Interviewer: What is the target, and where does the binder sit on it?

Designer: It is an IclR-ED domain-containing protein from unclassified Acidobacteriota, possibly just one domain of it. The binder, a nanobody, meets a patch of strands and loops. Every structure and outcome here is a structural model's prediction, plausible but never measured.

Interviewer: Both chains are numbered sequentially, with no antibody scheme.

The target is: MGSRAIDGLDLRGRARPYLDRLQDKFGETVFFCILDEGQVFYVEKVESQRSVRTACTVGSRAPAYCTAVGKAMLAELPDAEVNKIIHRWKLKPVTRNTITTASALKDELKAARTRGYAIDDEEKEEGLRCVGAAVRSHSGKLAAAMSISGPAFRMTKERVPEIGQAVMRAANELSAELGYEGRPLEVVRKAAGQSGLRSEPGESRPFFRAQ

The starting nanobody is: QVQLVESGGGLVQAGDSLRLSCAASGRTVSDYIMAWFRQAPGKEREFVAAISKGSSLIYYADSVRGRFTISKDNAKNTVNLRMNSLKSEDTAIYYCAATTGRFYRNVTNPGEYDYWGQGTQVTVSS

How do they meet?

Designer: The binder's CDR2 wraps around target Glu125 and pairs its backbone with target Arg53 and Ala55. CDR3 reaches target Val52, Glu122 and Phe153. Each variant is compared with the reference, the best design so far.

Interviewer: Would a variant with lysine in place of Ser56 and tryptophan in place of Arg105 bind less well?

Designer: Yes, less well, by prediction. In CDR2, lysine loses the serine's side-chain hydrogen bonds to target Lys124 and Glu125, and binder Lys53 loses its backbone bond to Glu125. In CDR3, tryptophan only grazes target Phe153, where arginine packed. Either mutation could be responsible.

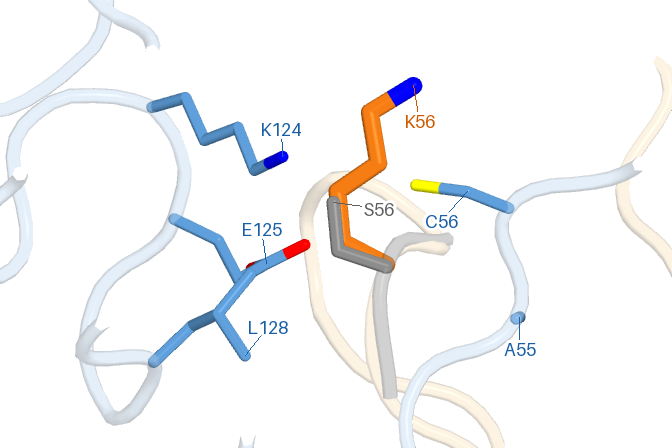
Lysine in place of Ser56 near target Lys124 and Glu125, with the old side chain gray, the new one orange and target residues blue. These views use one predicted model apiece and draw its polar contacts as dashes; the text goes by what most predictions agree on, which may be fewer bonds.

Interviewer: Imagine only phenylalanine in place of Tyr59. How would affinity compare?

Designer: Predicted affinity is roughly unchanged. Both rings pack against target Ser51 and Val52, so the hydroxyl seems dispensable at this CDR2 position. Tyrosine stays.

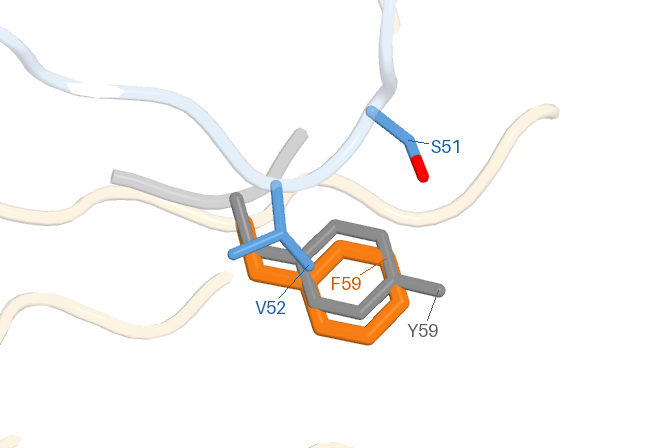
Phenylalanine in place of Tyr59, beside target Ser51 and Val52.

Interviewer: Could glutamate in place of Leu57, with serine in place of Tyr104, cost some grip?

Designer: Yes, the predicted grip loosens greatly, and the model cannot place the binder reliably. CDR2's Leu57 lay against target Gly127, Leu128 and Pro151, and CDR3's Tyr104 against Phe153. A charge on that first, nonpolar patch could be costly, but this pair cannot separate the causes.

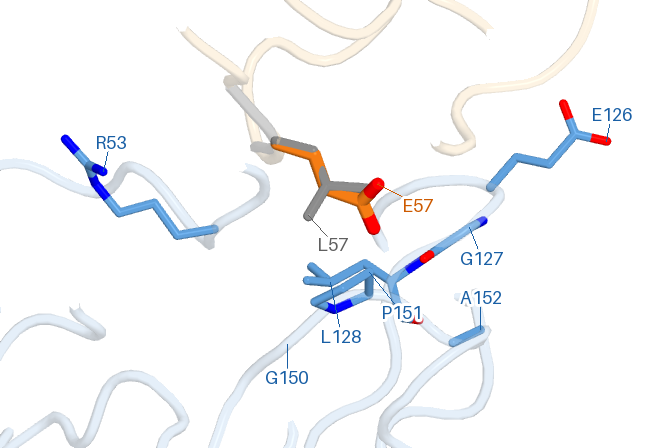
Glutamate in place of Leu57, overlaid on the reference pose near target Gly127, Leu128 and Pro151.

Interviewer: Would arginine in place of Leu57, alone, weaken binding?

Designer: Yes, it is predicted to bind far less well, with no dependable pose. Arginine is long and its charged tip needs water or polar partners, so it probably cannot reproduce leucine's fit against target Leu128 and Pro151.

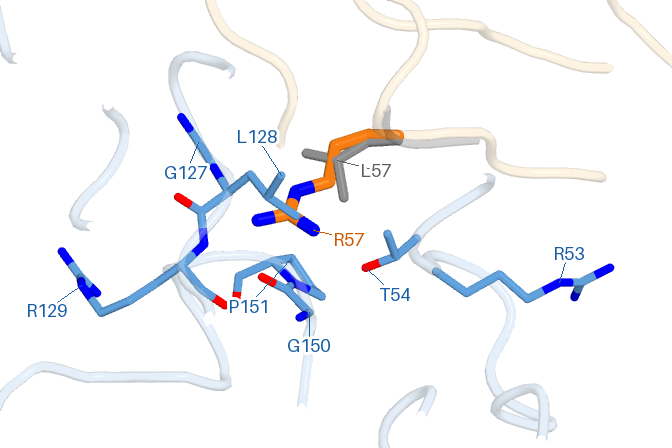
Arginine in place of Leu57, overlaid on the reference pose near target Gly127, Leu128 and Pro151.

Interviewer: Picture serine in place of Arg102. What happens to affinity?

Designer: It is expected to be comparable. This CDR3 arginine forms a salt bridge with target Glu122, while serine makes no lasting contact. The bridge apparently adds little, perhaps because water competes for both charges. The reference keeps arginine.

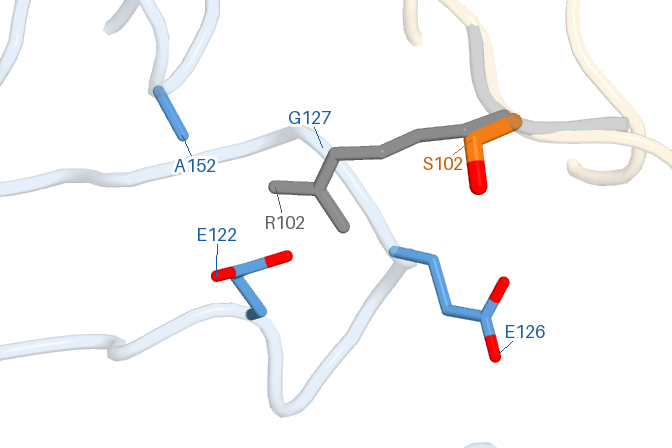
Serine in place of Arg102, with target Glu122 and Glu126.

Interviewer: Could histidine in place of Leu57 loosen the grip?

Designer: Yes, sharply in the model, which finds no convincing pose. Histidine need not be charged, so charge is unlikely to be the whole problem. Its flat, polar ring may fit poorly where leucine meets target Gly127, Leu128 and Pro151.

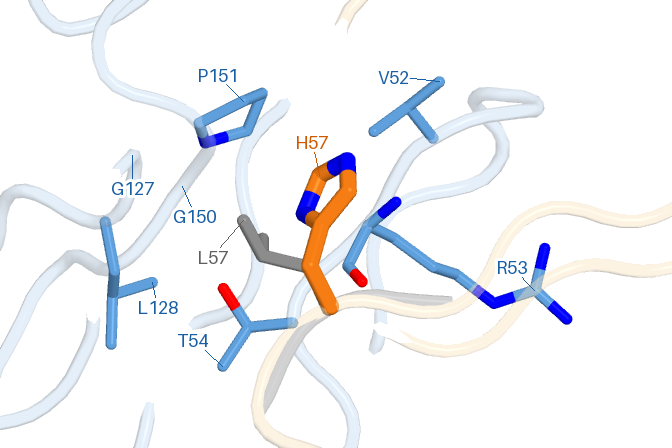
Histidine in place of Leu57, overlaid on the reference pose near target Gly127, Leu128 and Pro151.

Interviewer: Would the variant with asparagine in place of Ser56 bind less well?

Designer: No, about as well, by prediction. Asparagine keeps the backbone bonds to target Ala55 and Glu125, and its side chain also bonds to Glu125. The bond to target Lys124 disappears at no evident cost. The starting design remains the reference.

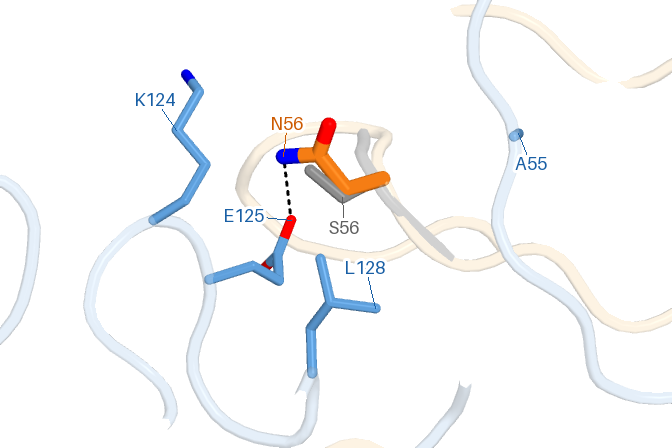
Asparagine in place of Ser56, among target Ala55, Lys124 and Glu125.

Interviewer: Imagine asparagine in place of Gly54 and leucine in place of Ser56. How would affinity compare?

Designer: Predicted affinity is higher, and this becomes the reference. Asn54 retains glycine's backbone bond to target Glu125, packs against that residue and adds a hydrogen bond to the backbone of target Lys124. Leu56 keeps its backbone bonds but trades serine's side-chain bonds for wider packing, against target Lys124, Glu125 and Leu128. Lysine and glutamate have nonpolar stems that can suit a leucine. Either CDR2 mutation, or both, may supply the gain.

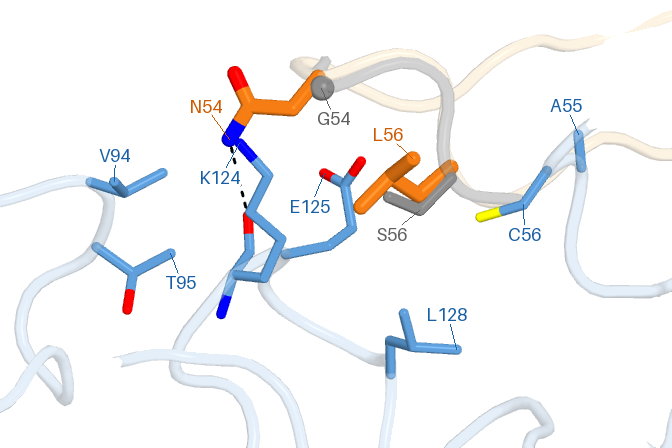
Asparagine in place of Gly54 and leucine in place of Ser56, with target Lys124, Glu125 and Leu128.

Interviewer: Could glutamate in place of Ser52, with methionine in place of Leu56, cost some grip?

Designer: Yes, the modelled grip is far looser, without a trustworthy pose. Binder Ser52, in CDR2, hydrogen-bonds to target Glu125, so glutamate there would bring two negative charges together. Methionine might also disturb leucine's packing, and neither mutation is isolated.

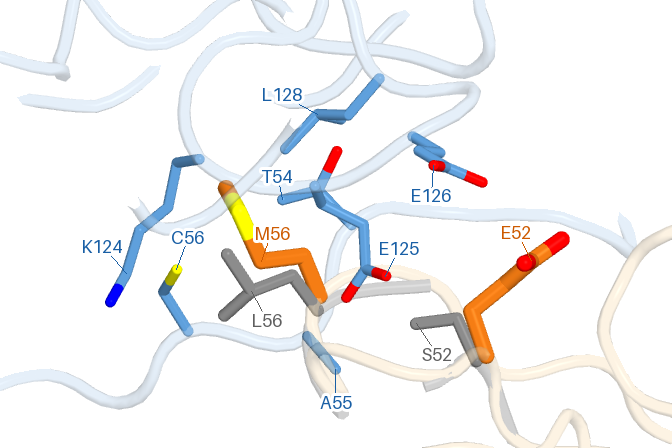
Glutamate in place of Ser52 and methionine in place of Leu56, overlaid on the reference pose near target Lys124, Glu125 and Leu128.

Interviewer: Would arginine in place of Leu56 bind less well?

Designer: Yes, far less well in the prediction, and no pose is reliable. Target Glu125 might seem to invite a positive charge, but Lys124 and Leu128 border the same spot. A long, positive side chain probably suits neither, which would also fit the earlier lysine variant.

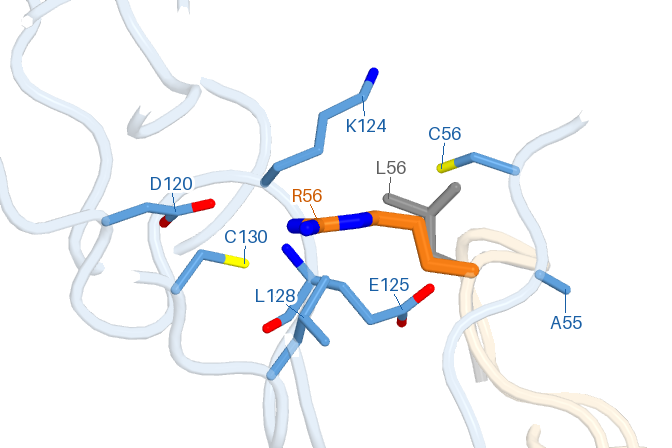
Arginine in place of Leu56, overlaid on the reference pose near target Lys124, Glu125 and Leu128.

Interviewer: Suppose the only difference is asparagine in place of Thr108. How does affinity compare?

Designer: Computed affinity is higher, so the mutation joins the reference. Neither residue makes a persistent target contact from this CDR3 position, so the contacts do not explain the gain.

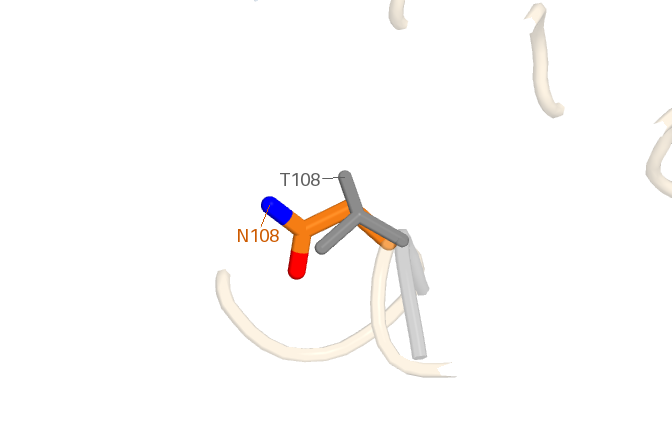
Asparagine in place of Thr108, with no target residue close enough to draw.

Interviewer: Could proline in place of Tyr59, with valine in place of Phe103, loosen the grip?

Designer: Yes, greatly, says the model, which no longer settles on a pose. Both binder rings rested on target Val52, and Tyr59 also on Ser51. Proline could additionally distort the backbone next to binder Ile58, which pairs with target Arg53. The two effects cannot be separated.

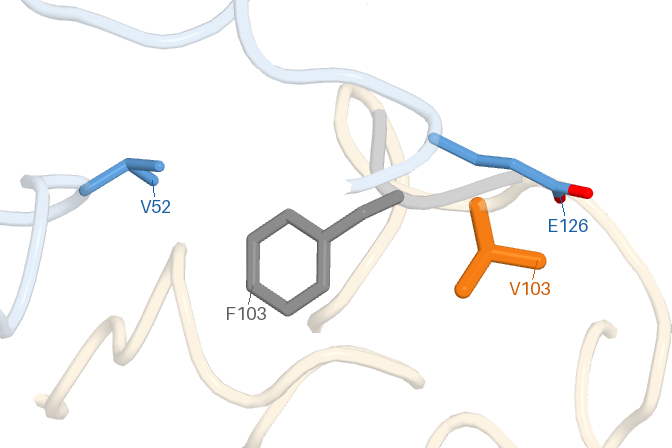
Valine in place of Phe103, overlaid on the reference pose near target Val52 and Glu126.

Interviewer: Would tryptophan in place of Leu57 weaken binding?

Designer: Yes, predicted binding is far weaker, with the pose uncertain. In this reference, leucine touches target Glu125 as well as Gly127, Leu128 and Pro151. Tryptophan is hydrophobic too, but probably too bulky for that space.

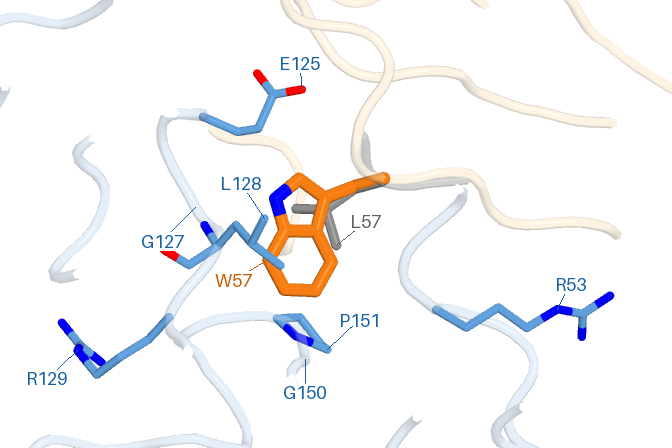
Tryptophan in place of Leu57, overlaid on the reference pose near target Glu125, Gly127, Leu128 and Pro151.

Interviewer: Imagine valine in place of Tyr104. What becomes of affinity?

Designer: It is predicted to stay about the same. Valine scarcely reaches target Phe153, where tyrosine packed, suggesting that the ring contact contributes little. The reference is unchanged.

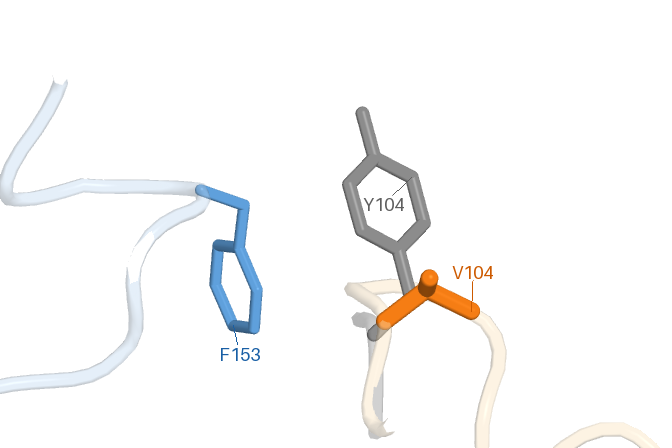
Valine in place of Tyr104, beside target Phe153.

Interviewer: Could valine in place of Leu57 cost some grip?

Designer: Yes, the predicted grip loosens greatly. Valine still packs against target Leu128 but loses Glu125, Gly127 and Pro151. It is just one carbon smaller, so this position seems to need leucine's reach and shape as well as its nonpolar character.

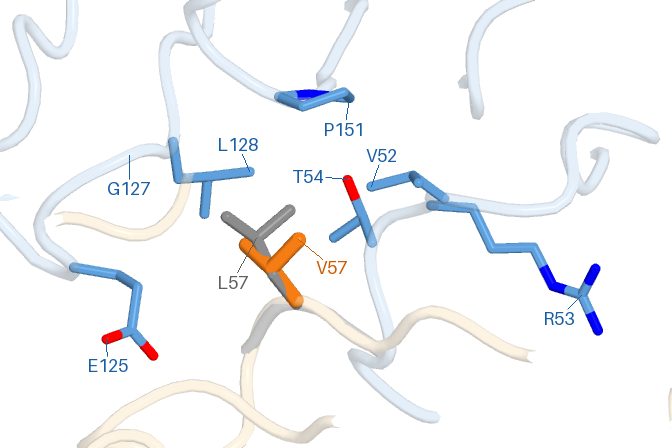
Valine in place of Leu57, among target Glu125, Gly127, Leu128 and Pro151.

Interviewer: Would a variant with arginine in place of Lys53 and threonine in place of Asn54 bind less well?

Designer: Yes, less well in the model. Arginine preserves the salt bridge to target Glu126, both new residues bond to target Glu125, and binder Arg102 gains packing against Glu126. But asparagine's bond to the target's Lys124 backbone goes, binder Ser55 and Leu56 lose their backbone bonds to Glu125, and Leu56 stops packing against it. Together, the mutations seem to unsettle the loop.

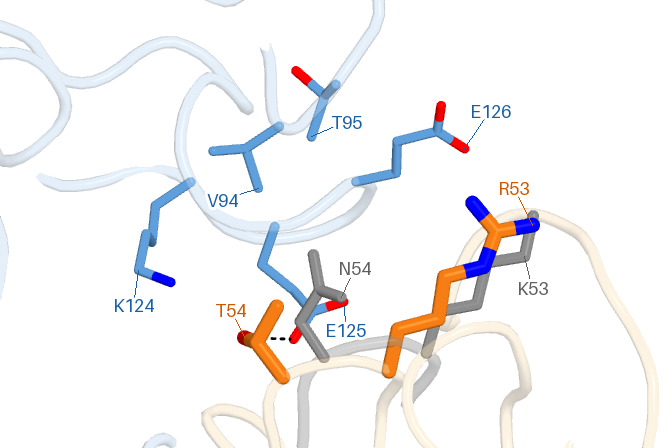
Arginine in place of Lys53 and threonine in place of Asn54, with target Lys124, Glu125 and Glu126.

Interviewer: Imagine serine in place of Tyr104, on its own. How would affinity compare?

Designer: Predicted affinity is higher, and this becomes the reference. Serine hardly touches target Phe153, and binder Phe103 stops packing against target Val52. Those losses do not explain a gain, particularly as valine also gave up the Phe153 packing without benefit. The result does suggest that glutamate at binder position 57 drove the earlier pair's decline, although the background differed.

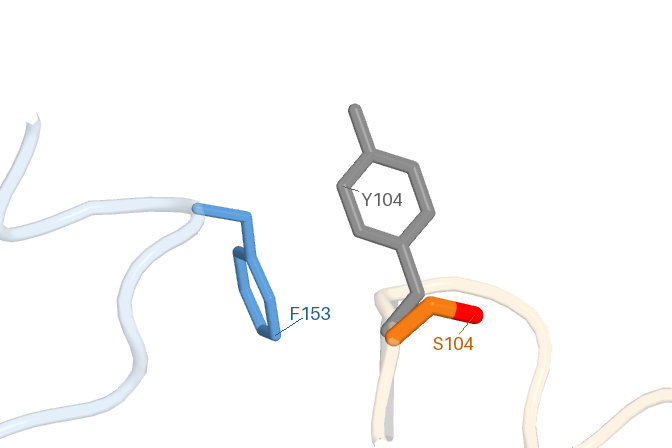
Serine in place of Tyr104, beside target Phe153.

Interviewer: Which design is best overall?

Designer: That last reference, carrying Asn54, Leu56, Ser104 and Asn108. It is predicted to bind far better than the start, with a confidently modelled interface.

Its sequence is: QVQLVESGGGLVQAGDSLRLSCAASGRTVSDYIMAWFRQAPGKEREFVAAISKNSLLIYYADSVRGRFTISKDNAKNTVNLRMNSLKSEDTAIYYCAATTGRFSRNVNNPGEYDYWGQGTQVTVSS

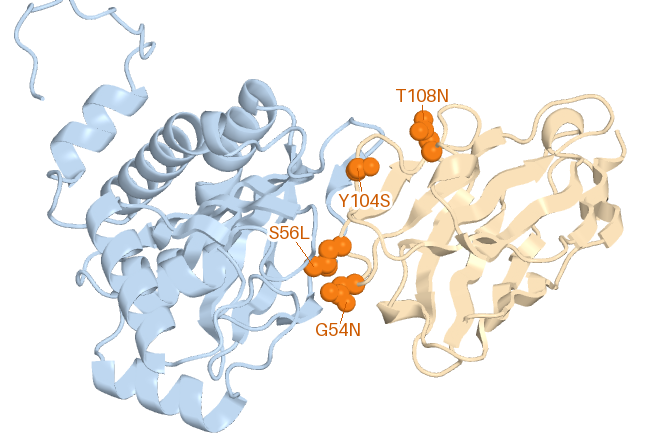
The final complex, with the target pale blue, the binder pale orange and side chains that differ from the start as orange spheres.

Interviewer: What does this target want from a binder?

Designer: The predictions favor an interface carried by CDR2. Binder residues 52 to 56 surround target Glu125 with hydrogen bonds, mostly from the backbone, with a small serine at 52 and positive Lys53 pairing with target Glu126. Asn54 and Leu56 are favored as a pair, one polar and one nonpolar. Position 57 wants leucine against target Gly127, Leu128 and Pro151, since charged, polar, larger and smaller replacements all fare far worse. Binder Leu56, Ile58 and Tyr60 pair backbones with target Ala55, Arg53 and Ser51, while either tyrosine or phenylalanine serves at 59.

CDR3 looks more tolerant. Binder Arg105 holds target Phe153, the salt bridge from Arg102 seems optional, and serine at 104 and asparagine at 108 are favored for reasons the contacts leave open. The predictions argue against replacing Leu57 or putting a long, positive side chain at 56. Glutamate at 52 and proline at 59 also look risky, though each appears only alongside another mutation.